Q: An isoleucine sits on a loop of the target, with nanobody side chains gathered around it. The target is an SH3b domain-containing protein from Cyanophyceae, possibly just one domain of it.

Target sequence: MTLDKLRSAFLLSTFALAALASLGTPVFARGISTLKAADPNTRINVRTQPTIKSSAPQYGLPGDKVEVIKCVQDKDTKNSDLNWCEVKFVKSKAVGWIRSDFIIFADGGE

Starting nanobody: QVQLQESGGGLVQAGGSLRLSCAASGSLTSKDIVGWYRQAPGKQREFVAISFLGEIHYAGSVKGRFTISRDNAKNTVYLQMNSLEPEDTAVYYCNVESRRGGYWGQGTQVTVSA

Structure prediction before any mutation:
Amino acid sequence: MTLDKLRSAFLLSTFALAALASLGTPVFARGISTLKAADPNTRINVRTQPTIKSSAPQYGLPGDKVEVIKCVQDKDTKNSDLNWCEVKFVKSKAVGWIRSDFIIFADGGE
Amino acid sequence: QVQLQESGGGLVQAGGSLRLSCAASGSLTSKDIVGWYRQAPGKQREFVAISFLGEIHYAGSVKGRFTISRDNAKNTVYLQMNSLEPEDTAVYYCNVESRRGGYWGQGTQVTVSA
């Protein structure tokens, strides 16, 4: 199936990287994603459920680092193209749901 | 950048009505998630009414009493609140969320006396 058949080439930067731990960070480092938005002053809703009909008690900011736990398709609005991702914020440890539009996903260890 | 400003809050007796307005500095479309949230003292902010892709959703506690609408010519979103109850007392916030980002107003206080 796969649209990511080009992926393997990137990984094998695994050449004896013994010297500089920070340089050429191993591809298998943590899968950390970053929140994005066009306006740096926007607030990105962090919702309690993967639906627009749930509480948004917290917000994220562009640049925040998160770990993506899972993503699901929106089921509340008939013609919706929304996808919701459950994330854990690296700094605050808060967990909640964000629409995927606001996420720059870590690409398999990128 | 979109800025949102709520107005129309105030003190009202139970059974009364208020109309909240949210003026947006930019254009709004049906593809934006547009809505009202509220936060009562000591509680988390909760959704009240949301409009998205031509569908409107209400919190169960306000269904039948509150109506969200918009005036595209004025880039303004409204919340008509009828049959108000003391439990509706809260700061009401307007929220707009597009692919470009999310925006919140500063809130407007609604106080419903018994």
């Amino acid at each position: 199936m796969t649209l990511d058949k080009l992926r393997s080439a990137f990984l094998l930067s695994t050449f004896a990287l013994a010297a500089l731990a920070s340089l050429g960070t191993p591809v298998f480092a943590r899968g950390i994603s970053t929140l994005k938005a066009a306006d740096p002053n926007t607030r990105i809703n962090v919702r309690t459920q993967p639906t627009i009909k749930s509480s948004a008690p917290q917000y994220g900011l562009p640049g925040d680092k998160v770990e993506v736990i899972k993503c699901v398709q929106d089921k509340d609005t008939k013609n919706s193209d929304l996808n919701w991702c459950e994330v854990k914020f690296v700094k605050s440890k808060a967990v909640g749901w964000i629409r995927s539009d606001f996420i720059i996903f870590a690409d398999g260890g990128e | 950048q979109v800025q949102l400003q709520e107005s129309g809050g105030g003190l009202v007796q139970a059974g009364g009505s208020l109309r909240l307005s949210c003026a947006a500095s930019g254009s709004l479309t049906s593809k934006d998630i547009v809505g009202w949230y509220r936060q009562a003292p000591g509680k988390q902010r909760e959704f009240v009414a949301i409009s998205f892709l031509g569908e409107i959703h209400y919190a169960g506690s306000v269904k039948g009493r509150f109506t969200i609408s918009r005036d595209n010519a004025k880039n303004t979103v409204y919340l008509q609140m009828n049959s108000l109850e003391p439990e509706d007392t809260a700061v009401y916030y307007c929220n707009v969320e597009s692919r470009r980002g999310g925006y919140w107003g500063q809130g407007t206080q609604v106080t419903v006396s018994a």

With each chain numbered sequentially, not by an antibody scheme, how do they meet?

A: That residue is the target's Ile52, contacted by the binder's Ile33 in CDR1 and Ile50 and Phe52 in CDR2. CDR2 also reaches the target's Thr77 loop, while CDR3 runs along the target's Ala38 to Asn45. All structures and effects on binding here come from prediction, not laboratory measurement.

Q: What does S98D do in CDR3?

A: It is predicted to be severely damaging. The binder's Ser98 only grazes target Arg99 and Phe102, yet with aspartate no reliable binding pose emerges. Despite the nearby positive charge, a larger, charged group may be hard to accommodate.

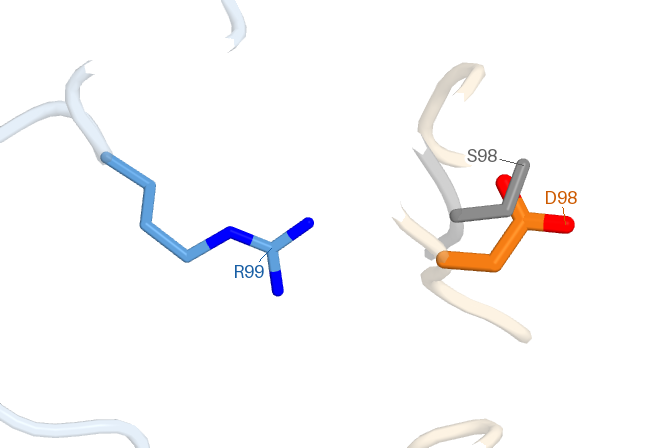
S98D beside target Arg99, with the old side chain gray, the new one orange and target residues blue. Throughout, dashed lines are the polar contacts of just the one model drawn; a bond that most other predictions lack is treated as absent in the text.

Q: And N95A+G102S, both in CDR3?

A: This candidate ranks better and becomes the parent sequence, the base for further edits. Binder Ala95 gives up a hydrogen bond to target Asn45. Binder Ser102 keeps glycine's backbone pairing with target Arg43, adds hydrogen bonds along that stretch and rests against target Ile44 and Asn45. A small hydroxyl side chain plausibly suits the exposed backbone, though the pair does not separate the edits' effects.

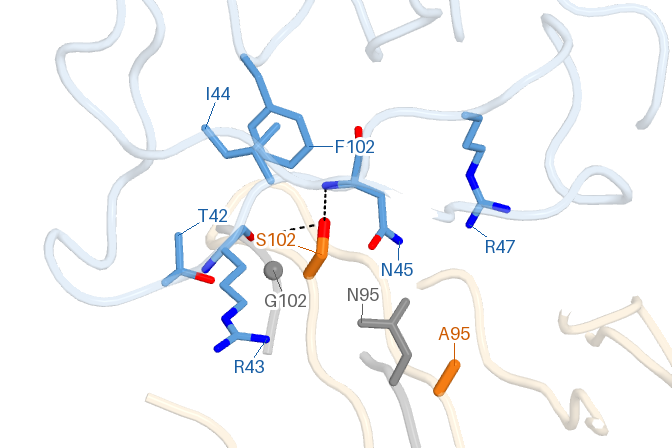
G102S and N95A with target Thr42 to Asn45, Arg47 and Phe102.

Q: How does I33Q+H57F fare?

A: It underperforms badly in silico. Binder Gln33 still meets target Ile52, and Phe57 in CDR2 extends histidine's contact with target Lys53 to Ile52 and Asp76. A hydrogen bond from binder Gln44 to target Ser55 disappears. A polar amide beside the isoleucine may be costly, but either edit could be responsible.

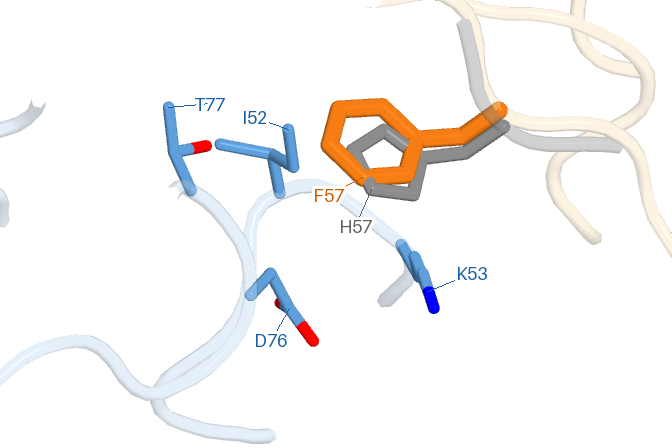
H57F with target Ile52, Lys53, Asp76 and Thr77.

Q: What about I50W?

A: It ranks far worse. The binder's Ile50 lies against target Ile52, and tryptophan leaves the model unable to place the nanobody with confidence. The indole is probably too bulky.

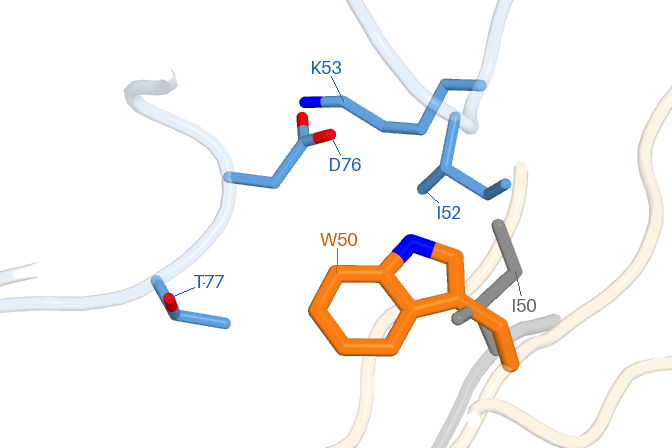
I50W near target Ile52, Lys53, Asp76 and Thr77.

Q: What happens with E55H+S98W?

A: Heavy damage is predicted. Binder Glu55 in CDR2 touches target Thr77, and Ser98 brushes target Arg99 and Phe102; the candidate has no dependable pose. Crowding at binder position 98 would fit the aspartate result, but histidine may contribute too.

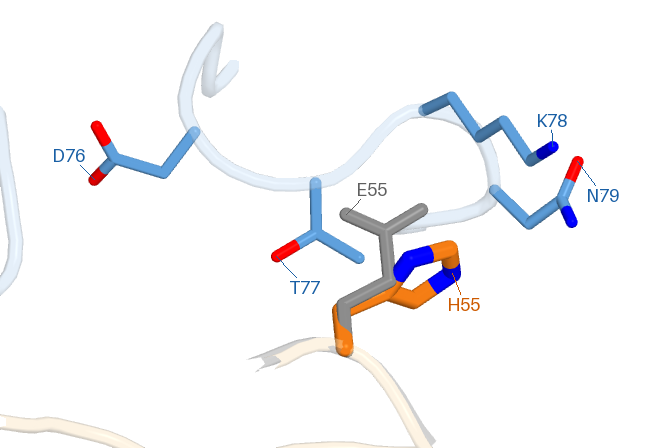
E55H, laid onto the earlier pose, near target Asp76 to Asn79.

Q: And I33L+L53Q?

A: The pair outperforms the parent sequence in silico, and both edits are kept. Binder Leu33 preserves the hydrophobic contact with target Ile52. Gln53 in CDR2 stays against target Thr77 but loses leucine's contact with Ser80; an amide may suit this polar loop. Elsewhere, binder Arg99 gains a backbone hydrogen bond to target Ala38, loses its salt bridge to target Asp101 and moves away from the like-charged target Arg99. Neither edit can take sole credit.

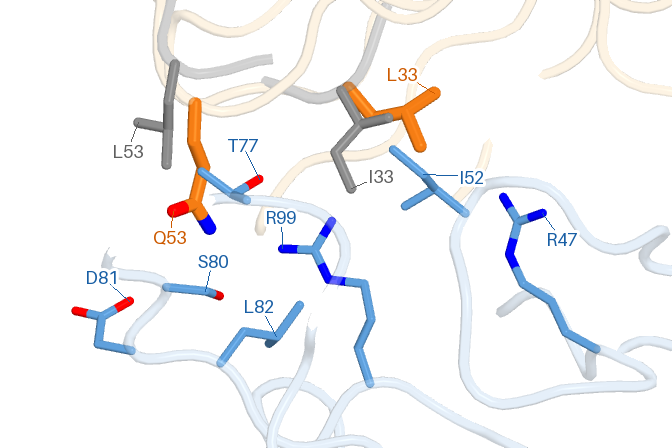
L53Q and I33L with target residues including Ile52, Thr77 and Ser80.

Q: Where does H57D+E97T land?

A: It ranks much worse, with no trustworthy pose. In the parent sequence, binder His57 touches target Lys53 and hydrogen-bonds to the backbone of Asp76. Glu97 in CDR3 forms a salt bridge with target Arg99 and a hydrogen bond with Asn45. Threonine is short and uncharged, and the new aspartate could repel target Asp76, so either edit might hurt.

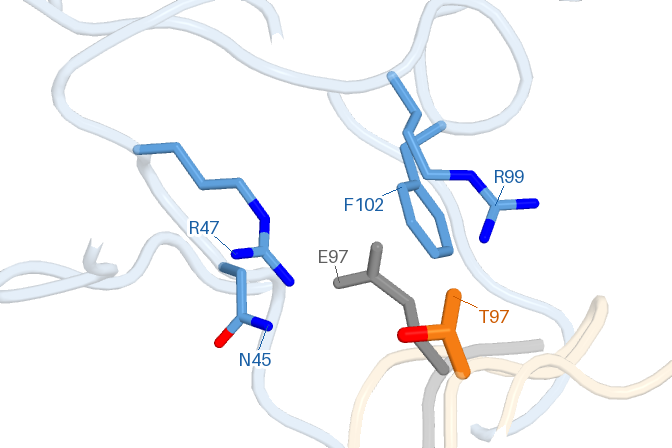
E97T, laid onto the earlier pose, with target Asn45, Arg47, Arg99 and Phe102.

Q: What of I50P+S98R?

A: This is predicted to be very damaging, and the pose becomes uncertain. Proline may distort the binder strand that presents Ile50 to target Ile52. Arginine, replacing binder Ser98, would bring bulk and a like charge toward target Arg99.

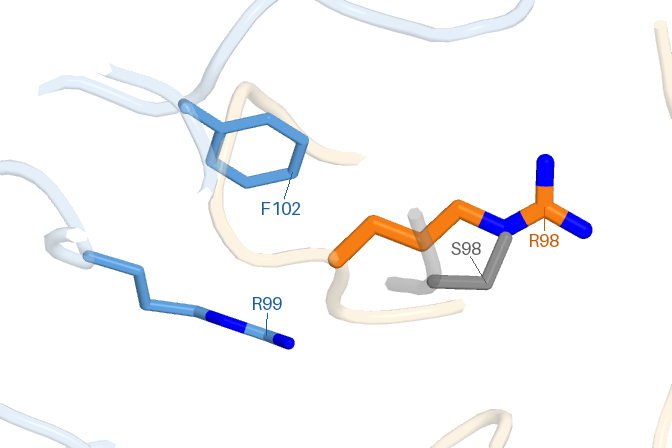
S98R, laid onto the earlier pose, near target Arg99 and Phe102.

Q: How about G101L in CDR3?

A: It underperforms by a wide margin in silico. Binder Gly101 skims target Ala37, Thr42, Arg43 and Phe102, and leucine yields no convincing pose. There may be no room for a side chain, or the loop may need glycine's backbone freedom.

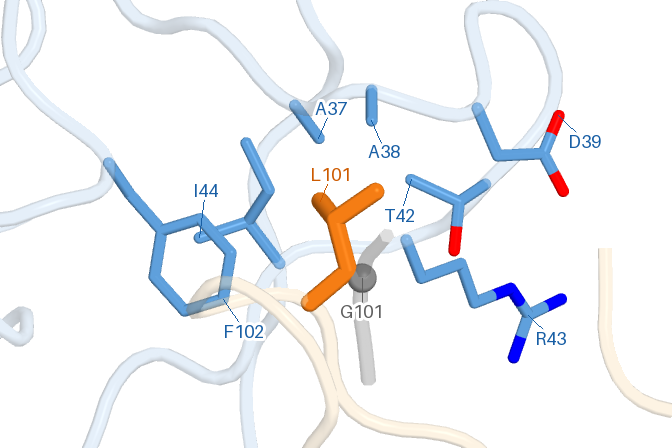
G101L, laid onto the earlier pose, among target residues including Ala37, Thr42, Arg43 and Phe102.

Q: And H57F alone?

A: It is predicted to be advantageous and joins the parent sequence. Binder Phe57 gives up histidine's hydrogen bond to the target Asp76 backbone but lies against target Ile52, Lys53, Asp76 and Thr77, bridging the two loops. A nonpolar ring likely suits their carbon-rich surfaces. This casts suspicion on I33Q in the earlier pair, although the background has since changed.

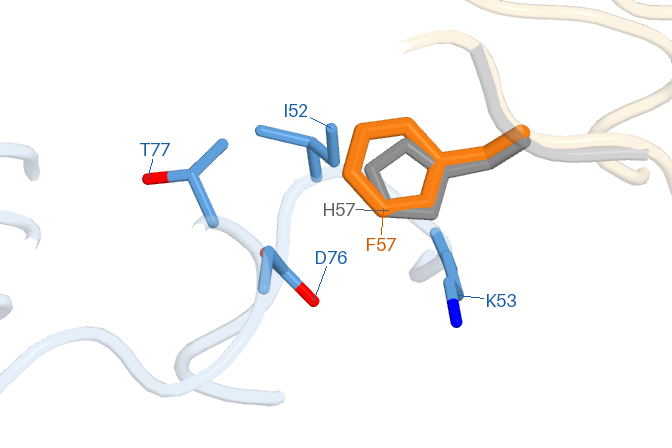
H57F with target Ile52, Lys53, Asp76 and Thr77.

Q: What does F57P+E97L give?

A: The candidate ranks far worse and has no settled pose. It removes the binder's ring between the target loops and its carboxylate facing target Arg99. Leucine cannot form that salt bridge and proline may bend CDR2, but their effects cannot be separated.

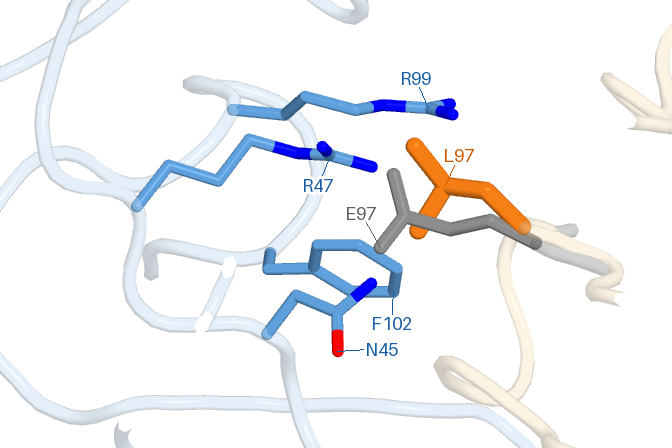
E97L, laid onto the earlier pose, with target Asn45, Arg47, Arg99 and Phe102.

Q: And Y103N in CDR3?

A: It underperforms in silico. Binder Tyr103 hydrogen-bonds to target Asp39 and Thr42 and leans on the latter, whereas asparagine, presumably too short, makes no lasting contact. Contacts shift elsewhere, including a new salt bridge from binder Glu97 to target Arg47, but evidently do not compensate.

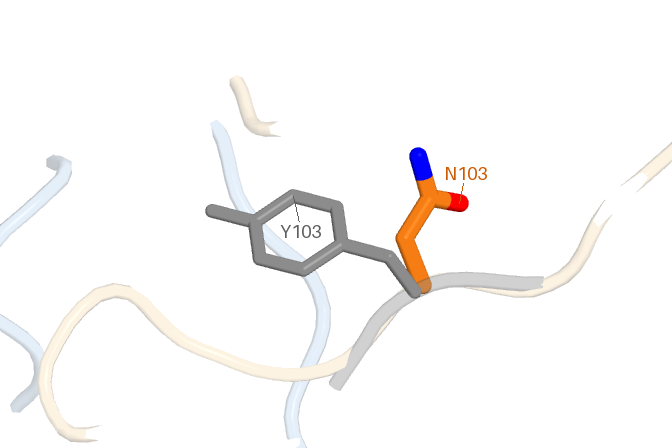
Y103N, with the old binder laid onto the new pose and no target residue close enough to draw.

Q: What comes of the reversion S102G?

A: A large drop in rank is predicted. Binder Gly102 still pairs with the target Arg43 backbone, but serine's contacts with target Ile44 and Asn45 vanish. Salt bridges gained elsewhere do not offset this. Since binder Ala95 remains, the result isolates the serine's value in this background.

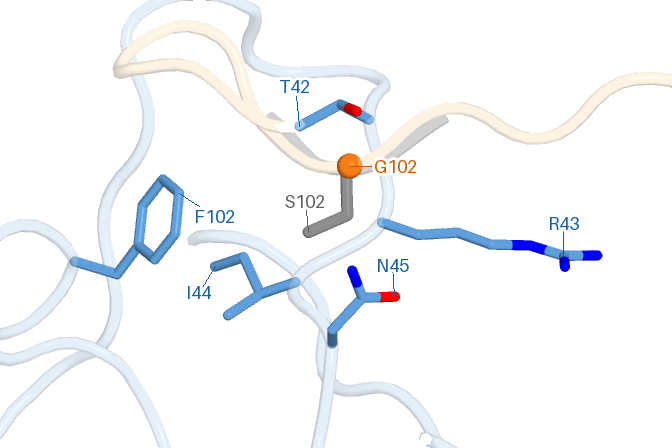
S102G with target Thr42 to Asn45 and Phe102.

Q: How does F52S+G101L do?

A: It ranks much worse, without a credible pose. Serine is too small to span target Ile52, Thr77 and Leu82 as binder Phe52 does. G101L is very damaging alone, however, so the pair says little about the serine.

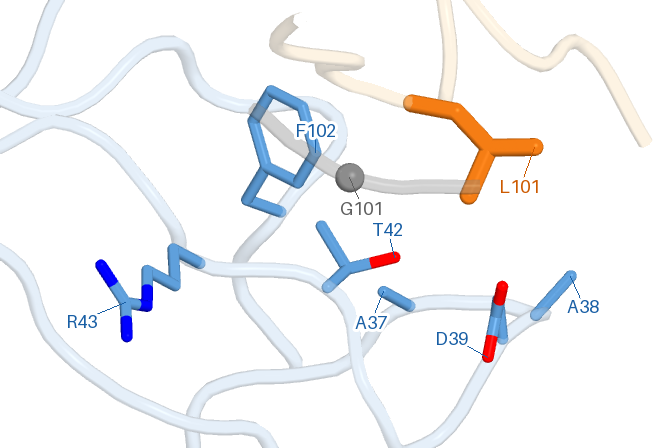
G101L near target Ala37 to Asp39, Thr42, Arg43 and Phe102.

Q: And E55I+G101L?

A: Again the prediction is severe damage and an unresolved pose. Isoleucine cannot make the hydrogen bond that binder Glu55 now offers the target Lys78 backbone, but G101L could explain the whole loss.

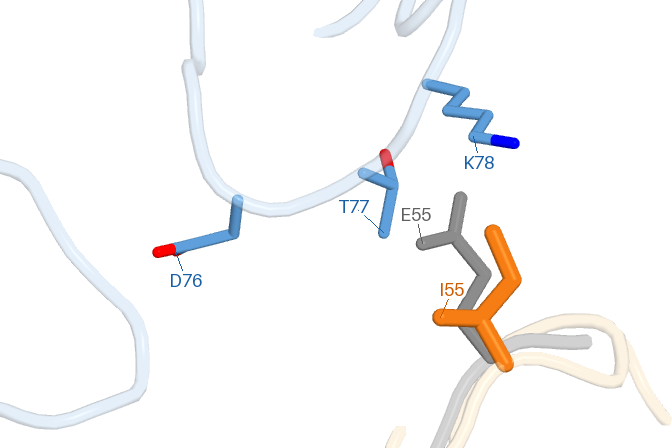
E55I, laid onto the earlier pose, with target Asp76, Thr77 and Lys78.

Q: What about I50R?

A: It underperforms sharply in silico, and no firm pose is found. A long, charged side chain replaces the binder's hydrophobic contact with target Ile52, close to target Lys53. Together with tryptophan and the paired proline, this suggests a position that needs a compact aliphatic residue.

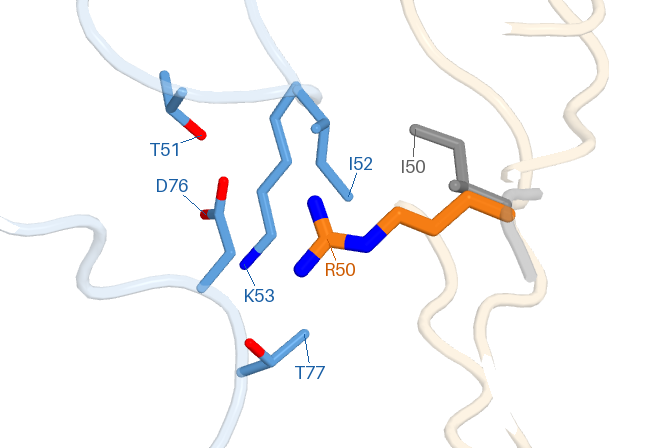
I50R, laid onto the earlier pose, near target Thr51 to Lys53, Asp76 and Thr77.

Q: And F52G?

A: It ranks far worse. Binder Gly52 loses the ring's contacts with target Ile52 and Leu82 and only brushes Thr77. Binder Phe57 also slips off target Ile52 and Thr77, so Phe52 seems both to fill this space and to support its neighbor.

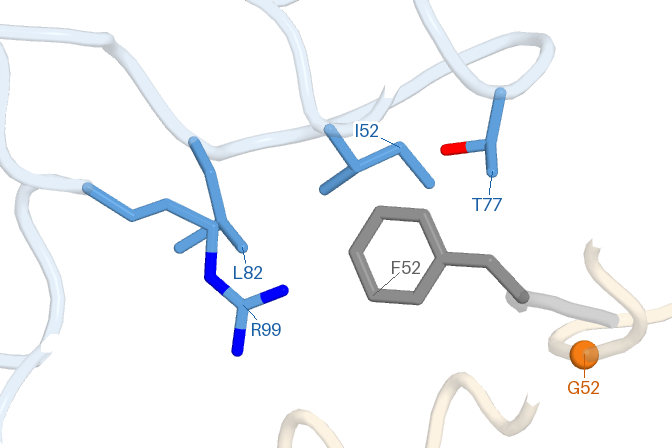
F52G with target Ile52, Thr77, Leu82 and Arg99.

Q: What does F57L do?

A: It is predicted to be tolerated, ranking about level, and the parent sequence keeps phenylalanine. Of the ring's contacts, binder Leu57 retains only target Ile52. That hydrophobic contact may therefore matter more than the broader coverage.

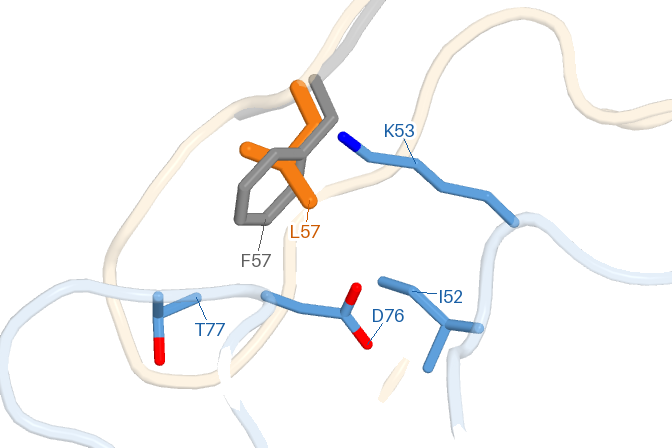
F57L with target Ile52, Lys53, Asp76 and Thr77.

Q: Which design is best overall?

A: The one carrying I33L+L53Q+N95A+H57F+G102S. It ranks far better than the start, and its predicted interface is confident.

Final nanobody: QVQLQESGGGLVQAGGSLRLSCAASGSLTSKDLVGWYRQAPGKQREFVAISFQGEIFYAGSVKGRFTISRDNAKNTVYLQMNSLEPEDTAVYYCAVESRRGSYWGQGTQVTVSA

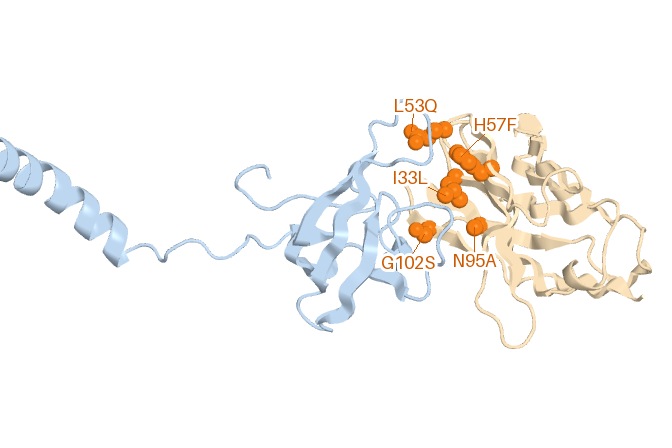
The final complex, with the target pale blue, the binder pale orange and side chains that differ from the start as orange spheres.

Q: What does this target want from a binder?

A: The predictions favor a hydrophobic cluster around target Ile52: leucine at binder position 33, isoleucine at 50, phenylalanine at 52, and phenylalanine or leucine at 57. At its edge, binder Gln53 and Glu55 hydrogen-bond to the target's Thr77 loop, though neither is tested in isolation.

In CDR3, they favor backbone pairing with the target, a small Ser102 against target Ile44 and Asn45, and a long Tyr103 reaching target Asp39 and Thr42. Binder Glu97, facing target Arg99, looks worth keeping, although it is only changed in pairs.

They disfavor bulk or charge at binder position 50, stripping the side chain from 52 or 102, and enlarging Ser98 or Gly101, where even a light contact seems to leave little room for change.